Variants of a minibinder designed against human CPPED1

The target is human serine/threonine-protein phosphatase CPPED1: MSAAEAGGVFHRARGRTLAAFPAEKESEWKGPFYFILGADPQFGLIKAWSTGDCDNGGDEWEQEIRLTEQAVQAINKLNPKPKFFVLCGDLIHAMPGKPWRTEQTEDLKRVLRAVDRAIPLVLVSGNHDIGNTPTAETVEEFCRTWGDDYFSFWVGGVLFLVLNSQFYENPSKCPSLKQAQDQWLDEQLSIARQRHCQHAIVFQHIPLFLESIDEDDDYYFNLSKSTRKKLADKFIHAGVKVVFSGHYHRNAGGTYQNLDMVVSSAIGCQLGRDPHGLRVVVVTAEKIVHRYYSLDELSEKGIEDDLMDLIKKK

The starting design is an 88-residue minibinder: SMKVEIEIRADSPETLEEIIEYVKEIAERLGLKVEITREGDTVRVEIKNVHRELLRMAFSYIIREANRLGAKVEFRIEVDGKTIPWTK

Backbone model:
Amino acid sequence: MSAAEAGGVFHRARGRTLAAFPAEKESEWKGPFYFILGADPQFGLIKAWSTGDCDNGGDEWEQEIRLTEQAVQAINKLNPKPKFFVLCGDLIHAMPGKPWRTEQTEDLKRVLRAVDRAIPLVLVSGNHDIGNTPTAETVEEFCRTWGDDYFSFWVGGVLFLVLNSQFYENPSKCPSLKQAQDQWLDEQLSIARQRHCQHAIVFQHIPLFLESIDEDDDYYFNLSKSTRKKLADKFIHAGVKVVFSGHYHRNAGGTYQNLDMVVSSAIGCQLGRDPHGLRVVVVTAEKIVHRYYSLDELSEKGIEDDLMDLIKKK
Amino acid sequence: SMKVEIEIRADSPETLEEIIEYVKEIAERLGLKVEITREGDTVRVEIKNVHRELLRMAFSYIIREANRLGAKVEFRIEVDGKTIPWTK
């Protein structure tokens, strides 16, 4: 039985594409539309955090289940439905080879099965899903479990790129895999330029930066200065408008030239004062507008009128 | 056992006090047990029994704040009495 058949409830990315959005049907502008971005459900982190043992802690994740169920319920109530729901990495807490990884994975799959079947899932790899220092084996495990670690897809004339950002943090045990992503990325960015797509958008777990392209390296939450500048310049040259990330467990971001770096806070464990939440991202012909909502706000009040007006505008 | 020493140097007593308060805040939020000592223009933070991932997060937060305040940060990691590099 193939990995796709074993995971039956998701349309997993395969072949560097996402079957939920066939390119031939999505090549022309069909906006406005919107999607929902969440990050860092990270089943197990709350317990691991409270005990001070992030390697071996995290033997329960009931609160992360409840928070993620609340997120799913809030999404399922939205009308009109979002085009997709993207989880921007750190799906579970246990890294490859650590205790409870299988159980955390199965519980997250169970919770995500409750997402409305009309709303495709887009899954981004984080450092906890693939390891801080990925190997061919940890990448293969991720791909078998969740689908491709990097891929692209089109929605209404907009190109979306999903990147495995751990290759930019530490490729030392998988240099050929990083090289393959680099070659593929250059091809995708060339397509973005040639097609004159309406917008191009990147999802990756590790932010390029948290406040400024020129900020100092922090050795964990941002990519190194040389790496992030190379990537940002490639993105800008190709017309990428925005990069969305998680990883920081806090809202953050900034602008470098005409590229926005948007860091979204967590569904799960918070490392700052943001509420558990989701980001609503509205795509119009002219611009990309986004706003972070607490799970309570989104459940109780839905999307605010100004964003809803943009979504419904012809 | 794992031990981390972080040395933070700044040109003003006010900057060092802000850093000390920030380190205490991060320690509380991360559940870390820290010892903080101050000698002249230098604050030394010692973190014991720290898991590598938690160390990465704590160090990143402290580096970002120290840089924002213009302080200089140096650090040393010991595992079983042996100094190791940050990336190991």

The site on CPPED1 combines aromatic side chains with acidic loops. One loop carries Glu215, Asp216, Asp217 and Asp218, followed by Tyr219, Tyr220 and Phe221. Another, just beyond the helical Trp49, carries Gly52, Asp53, Cys54 and Asp55. The binder lays its second helix across this surface, with its first helix beside the target's Trp49. All structures and binding effects described here come from computation rather than experiment.

Trial 1 puts lysine in place of Asn67, in the binder's second helix, and is predicted to diminish binding. The asparagine rests against the target's Asp216 and hydrogen-bonds to it. Lysine might seem suited to an acidic neighbour, but the variant cannot be placed reliably on the target, so its contacts offer no explanation. The starting design is retained.

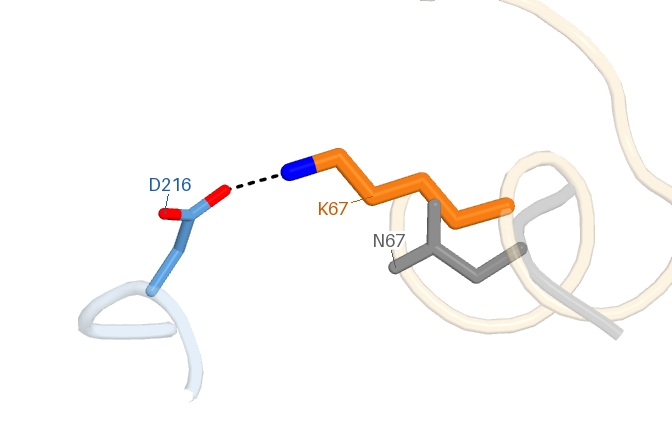
Lysine in place of Asn67 with target Asp216, the old binder overlaid on the new pose (old side chain gray, new one orange, target blue). Here and below, any dashes link polar atoms that lie close in one sampled model; only those that persist from model to model count as bonds in the text.

Trial 2 combines arginine in place of Asn67 with arginine in place of Lys88, and the pair is predicted to be advantageous. Arg67 forms a salt bridge with the target's Asp216 and a hydrogen bond to the backbone of Asp217. At the binder's C terminus, where lysine has no lasting contact, Arg88 lies against the target's Tyr219, Leu223 and Ser224, pairs with Glu169, and hydrogen-bonds to Asn170 and Asn222. Arginine's broad, flat charged group can bridge neighbouring acceptors, which may explain why it suits positions where lysine does less. Neither mutation is tested alone, and both are carried forward.

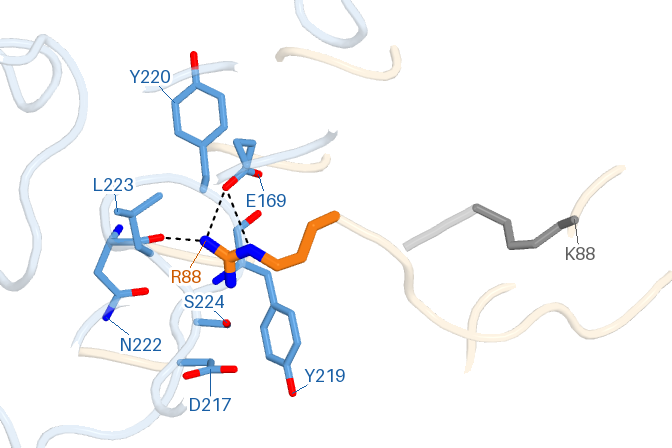
Arginine in place of Lys88 among target residues including Glu169, Tyr219 and Asn222, with the old binder overlaid on the new pose.

In trial 3, serine in place of Met57 and asparagine in place of Arg67 are together predicted to be damaging. In the best design so far, Met57 extends from the second helix to the target's Trp49 and Tyr220. The variant has no dependable bound arrangement. A small, polar serine probably covers those rings poorly, but removing the Arg67 salt bridge could also contribute. Neither mutation is kept.

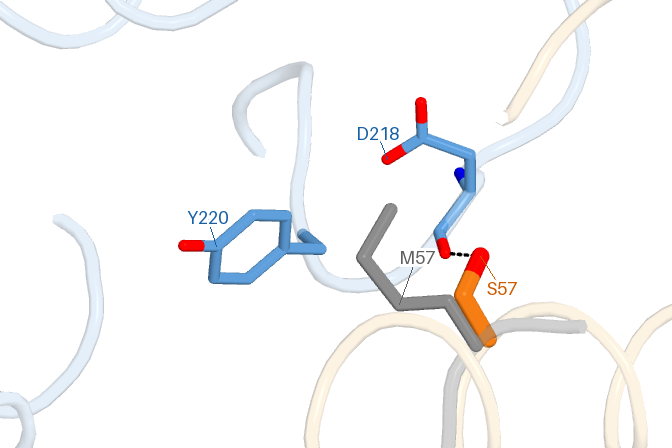
Serine in place of Met57 with target Asp218 and Tyr220, the old binder overlaid on the new pose.

Phenylalanine in place of Trp86, in trial 4, is predicted to be tolerated, with binding about unchanged. Either ring, in the binder's terminal loop, sits against the target's Tyr219, suggesting that the smaller aromatic side chain suffices. Elsewhere, binder Arg56 gains a salt bridge to the target's Glu169, while contacts along target residues 53 to 55 rearrange. Tryptophan stays.

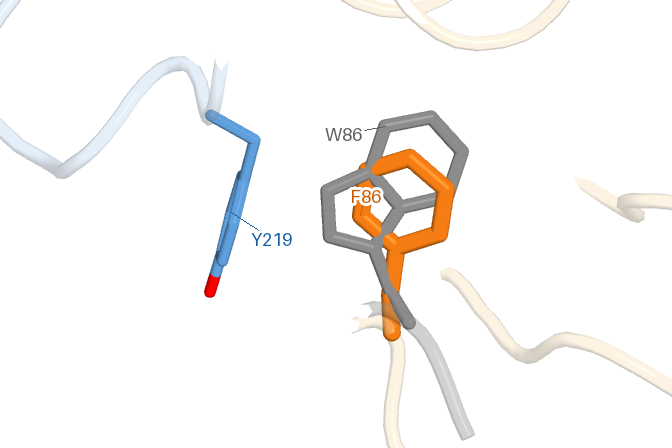
Phenylalanine in place of Trp86 beside target Tyr219.

Trial 5 introduces lysine in place of Ile63 and asparagine in place of Arg67, a combination predicted to diminish binding greatly. Ile63, on the second helix, lies against the target's Asp218 and Tyr219, and the variant yields no trustworthy complex. Exchanging a compact hydrophobic side chain for a flexible, charged one may spoil that fit, although the effect cannot be separated from the loss of Arg67. Both mutations are discarded.

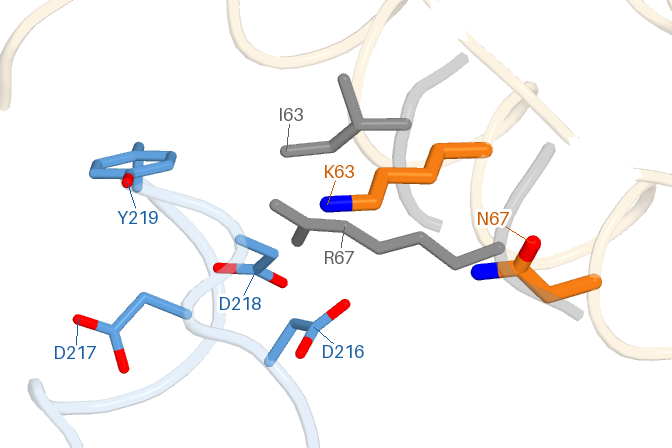
Lysine in place of Ile63 and asparagine in place of Arg67, with target Asp216, Asp217, Asp218 and Tyr219.

In trial 6, glutamate in place of Arg64 is predicted to be severely damaging. This second-helix arginine touches the target's Leu210 and forms salt bridges with Glu215 and Asp218. How the variant would sit is uncertain, but reversing the charge probably turns attraction to the acidic loop into repulsion. Arg64 remains.

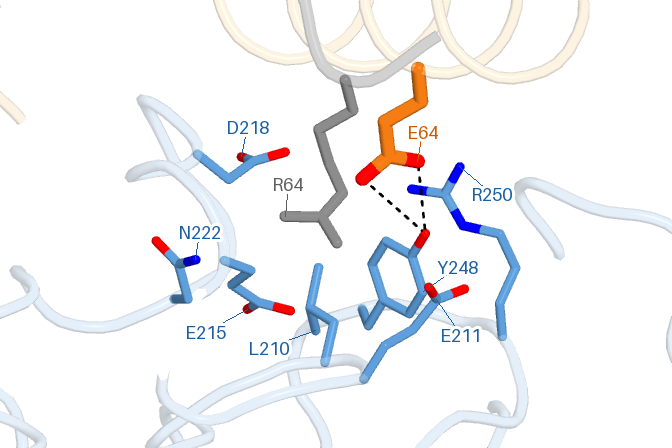
Glutamate in place of Arg64, with target residues including Leu210, Glu215 and Asp218.

Trial 7 pairs isoleucine in place of Arg29 with leucine in place of Tyr61, and is predicted to boost binding greatly. On the first helix, Arg29 sits close to the target's similarly charged Arg273, whereas Ile29 settles against the target's Trp49 and Leu271. On the second helix, Tyr61 contacts the target's Phe221 and Arg250, while Leu61 keeps Phe221 and meets Leu271. Relief of charge repulsion and a better hydrophobic fit around Leu271 are both plausible causes, though each mutation's share is unknown. The double mutant becomes the best design so far.

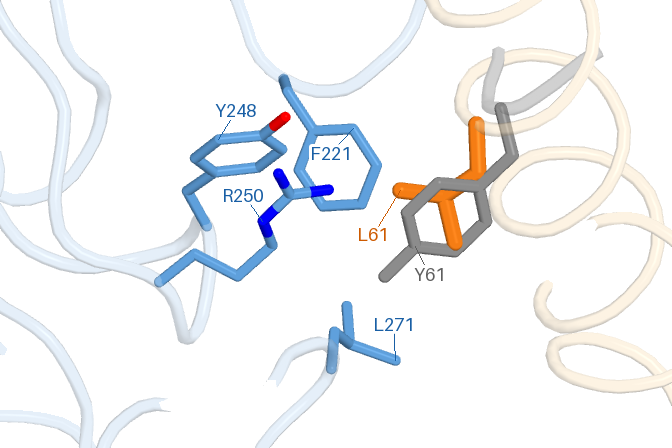
Leucine in place of Tyr61, with target Phe221, Tyr248, Arg250 and Leu271.

With asparagine in place of His51, trial 8 is predicted to leave binding essentially unchanged. His51, in the loop before the binder's second helix, touches the target's Cys54 and Asp55 and hydrogen-bonds to the latter. Asparagine preserves the Cys54 contact and a hydrogen bond to Asp55, so the histidine ring appears dispensable. The mutation is not adopted.

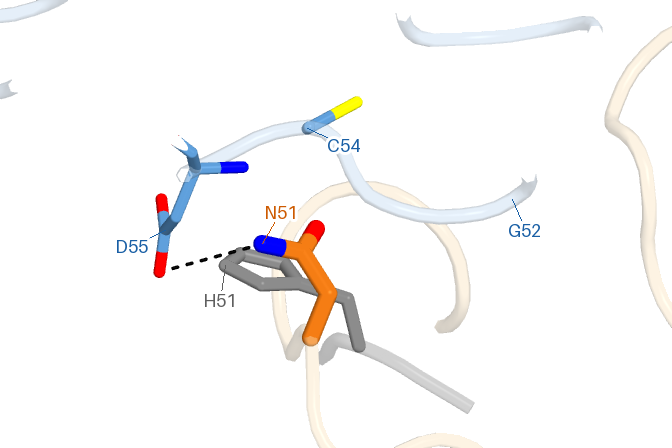
Asparagine in place of His51, with target Gly52, Cys54 and Asp55.

Trial 9, with lysine in place of Ser60, is predicted to diminish binding sharply. The serine, midway along the second helix, nestles against the target's Asp218 and Phe221 and hydrogen-bonds to the Asp218 backbone. No reliable placement emerges for the variant. Lysine is probably too long for this close approach, however attractive its charge might be to the acidic loop. Serine is retained.

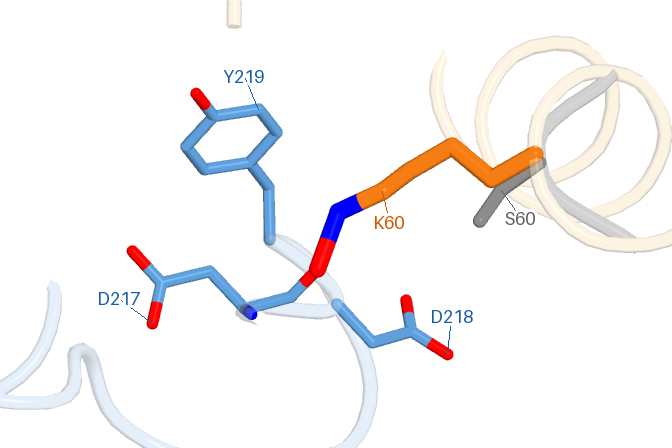
Lysine in place of Ser60 with target Asp217, Asp218 and Tyr219, the old binder overlaid on the new pose.

In trial 10, glutamate in place of His51 is predicted to be tolerated, without a clear gain or loss. Where histidine hydrogen-bonds to the target's Asp55, glutamate bonds to the backbone of Cys54 and Asp55. It also brings a negative charge near the target's Asp53 and Asp55, and binder Met57 and Phe59 lose contact with the target's Phe221 and Tyr219, respectively. These effects may cancel. The best design so far is unchanged.

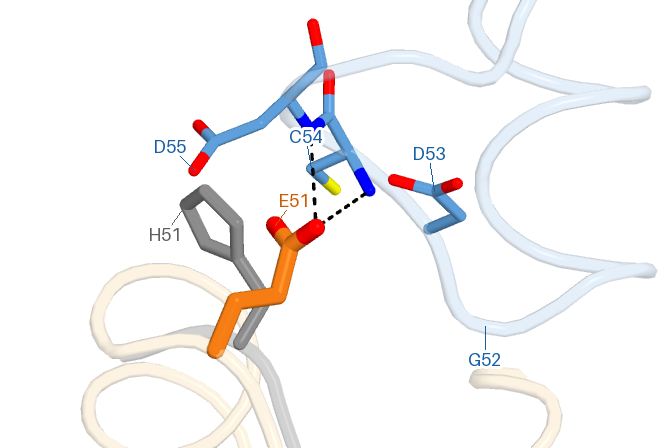
Glutamate in place of His51, with target Gly52, Asp53, Cys54 and Asp55.

Aspartate in place of His51, in trial 11, is predicted to boost binding. Like glutamate, it hydrogen-bonds to the backbone of the target's Cys54 and Asp55 despite the negative charges nearby. Here, however, the binder's Met57 and Phe59 keep their aromatic partners, and its Leu54 gains contact with the target's Asp53. The shorter side chain may present its carboxylate to the backbone without disturbing the adjoining helix. Asp51 is carried forward.

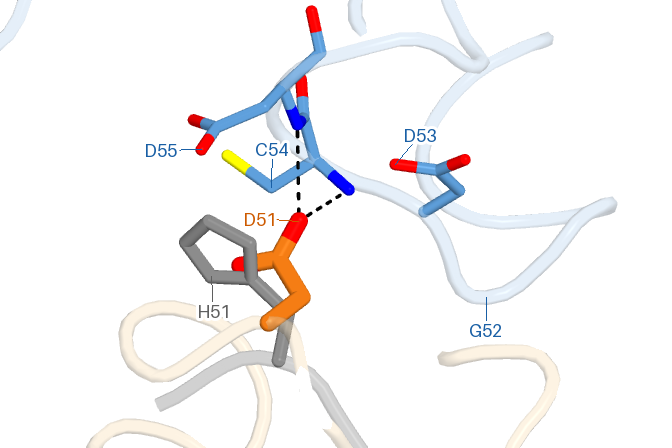
Aspartate in place of His51, with target Gly52, Asp53, Cys54 and Asp55.

Trial 12 puts tyrosine in place of Glu53 and lysine in place of Trp86, and is predicted to be damaging. Glu53, early in the binder's second helix, touches the target's Cys54 and hydrogen-bonds to Asn132 and Tyr220, whereas tyrosine merely rests against Asn132. Lys86 gives up the tryptophan's contact with the target's Tyr219 and finds no stable replacement. Binder Ile29, Asp51 and Leu54 also lose contacts. The missing hydrogen bonds, the missing ring or both could be responsible, and neither mutation is kept.

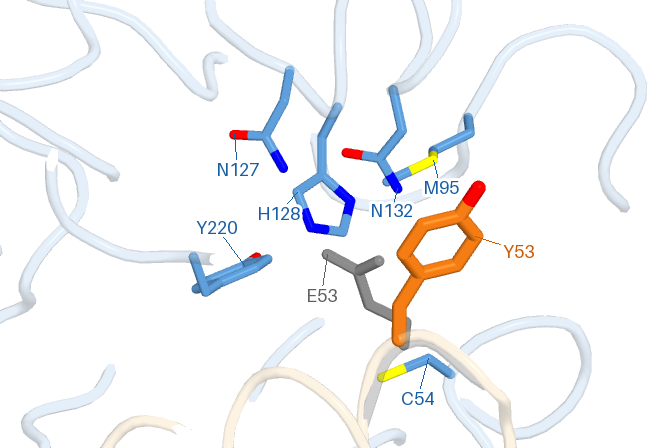
Tyrosine in place of Glu53, with target residues including Cys54, His128, Asn132 and Tyr220.

In trial 13, histidine in place of Met57 together with arginine in place of Phe75 is predicted to be highly damaging. Met57 now contacts the target's Trp49, Tyr220 and Phe221, while Phe75, on the binder's fourth strand, only grazes Tyr219. The variant's position on the target is unresolved. A rigid, polar histidine may fit among the rings less well than flexible methionine, and arginine might disturb the binder's own fold, but the trial cannot distinguish these possibilities. Both are set aside.

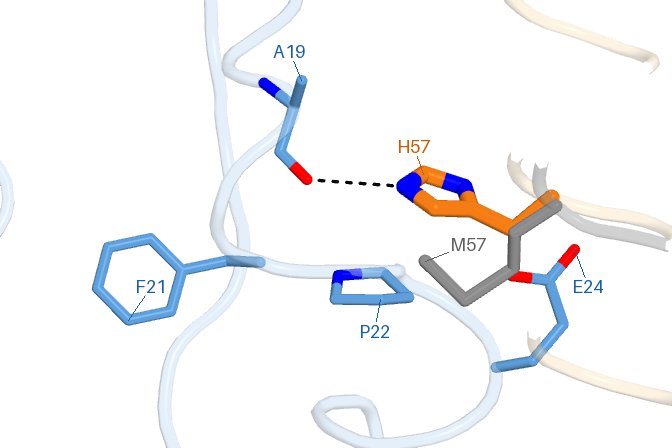
Histidine in place of Met57 with target Ala19, Phe21, Pro22 and Glu24, the old binder overlaid on the new pose.

Trial 14 places valine in place of Ser60 and is predicted to have little effect on binding. Valine lacks serine's hydrogen bond to the target backbone but still fits against Asp218 and Phe221. Elsewhere, binder Tyr22 and Trp86 gain hydrogen bonds to the target's Arg250 and Asp218, respectively, while Arg67 loses its salt bridge. Taken with the lysine result, this suggests that compactness matters more at position 60 than a hydroxyl group. Serine stays.

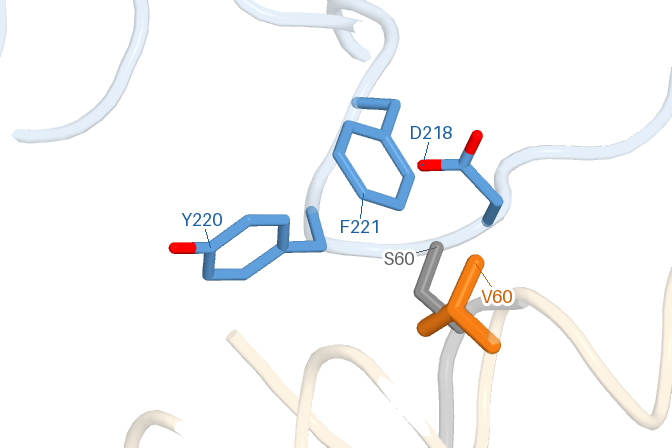
Valine in place of Ser60, with target Asp218, Tyr220 and Phe221.

The best design overall comes from trial 11 and differs from the start by Ile29, Asp51, Leu61, Arg67 and Arg88. It is predicted to bind far better than the starting design, and its interface is modelled with confidence.

Its sequence is: SMKVEIEIRADSPETLEEIIEYVKEIAEILGLKVEITREGDTVRVEIKNVDRELLRMAFSLIIREARRLGAKVEFRIEVDGKTIPWTR

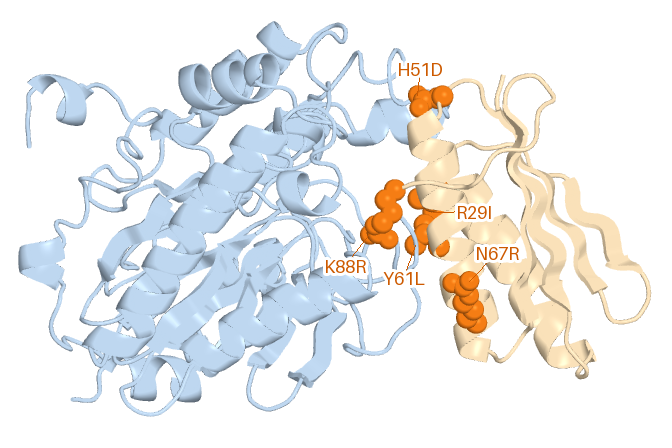
The whole final complex, with CPPED1 pale blue, the binder pale orange and the side chains that differ from the start as orange spheres.

The predictions favor a binder with a hydrophobic centre and precisely placed charges around it. Binder Met57 lies among the target's Trp49, Tyr220 and Phe221, supported by aliphatic side chains at positions 29 and 61, which are favored as a pair. Binder Phe59, Ile63 and an aromatic residue at 86 cover the target's Tyr219, and position 60 suits a compact residue such as serine or valine. Arginine at 64 engages the target's Glu215 and Asp218, and arginines at 67 and 88, also favored together, reach Asp216 and Glu169. At the other end of the helix, the preferred design has aspartate at 51 to bond with the target backbone and keeps glutamate at 53 for the target's Asn132 and Tyr220.

The clearest things to avoid, according to the predictions, are a negative charge at binder position 64, a long, charged side chain at 60, and lysine at 67. Polar replacements at 57, 63, 75 and 86, and tyrosine at 53, are also suspect, though each is tested only alongside another mutation. On this acidic surface, side-chain length and hydrogen-bond geometry appear to matter along with charge.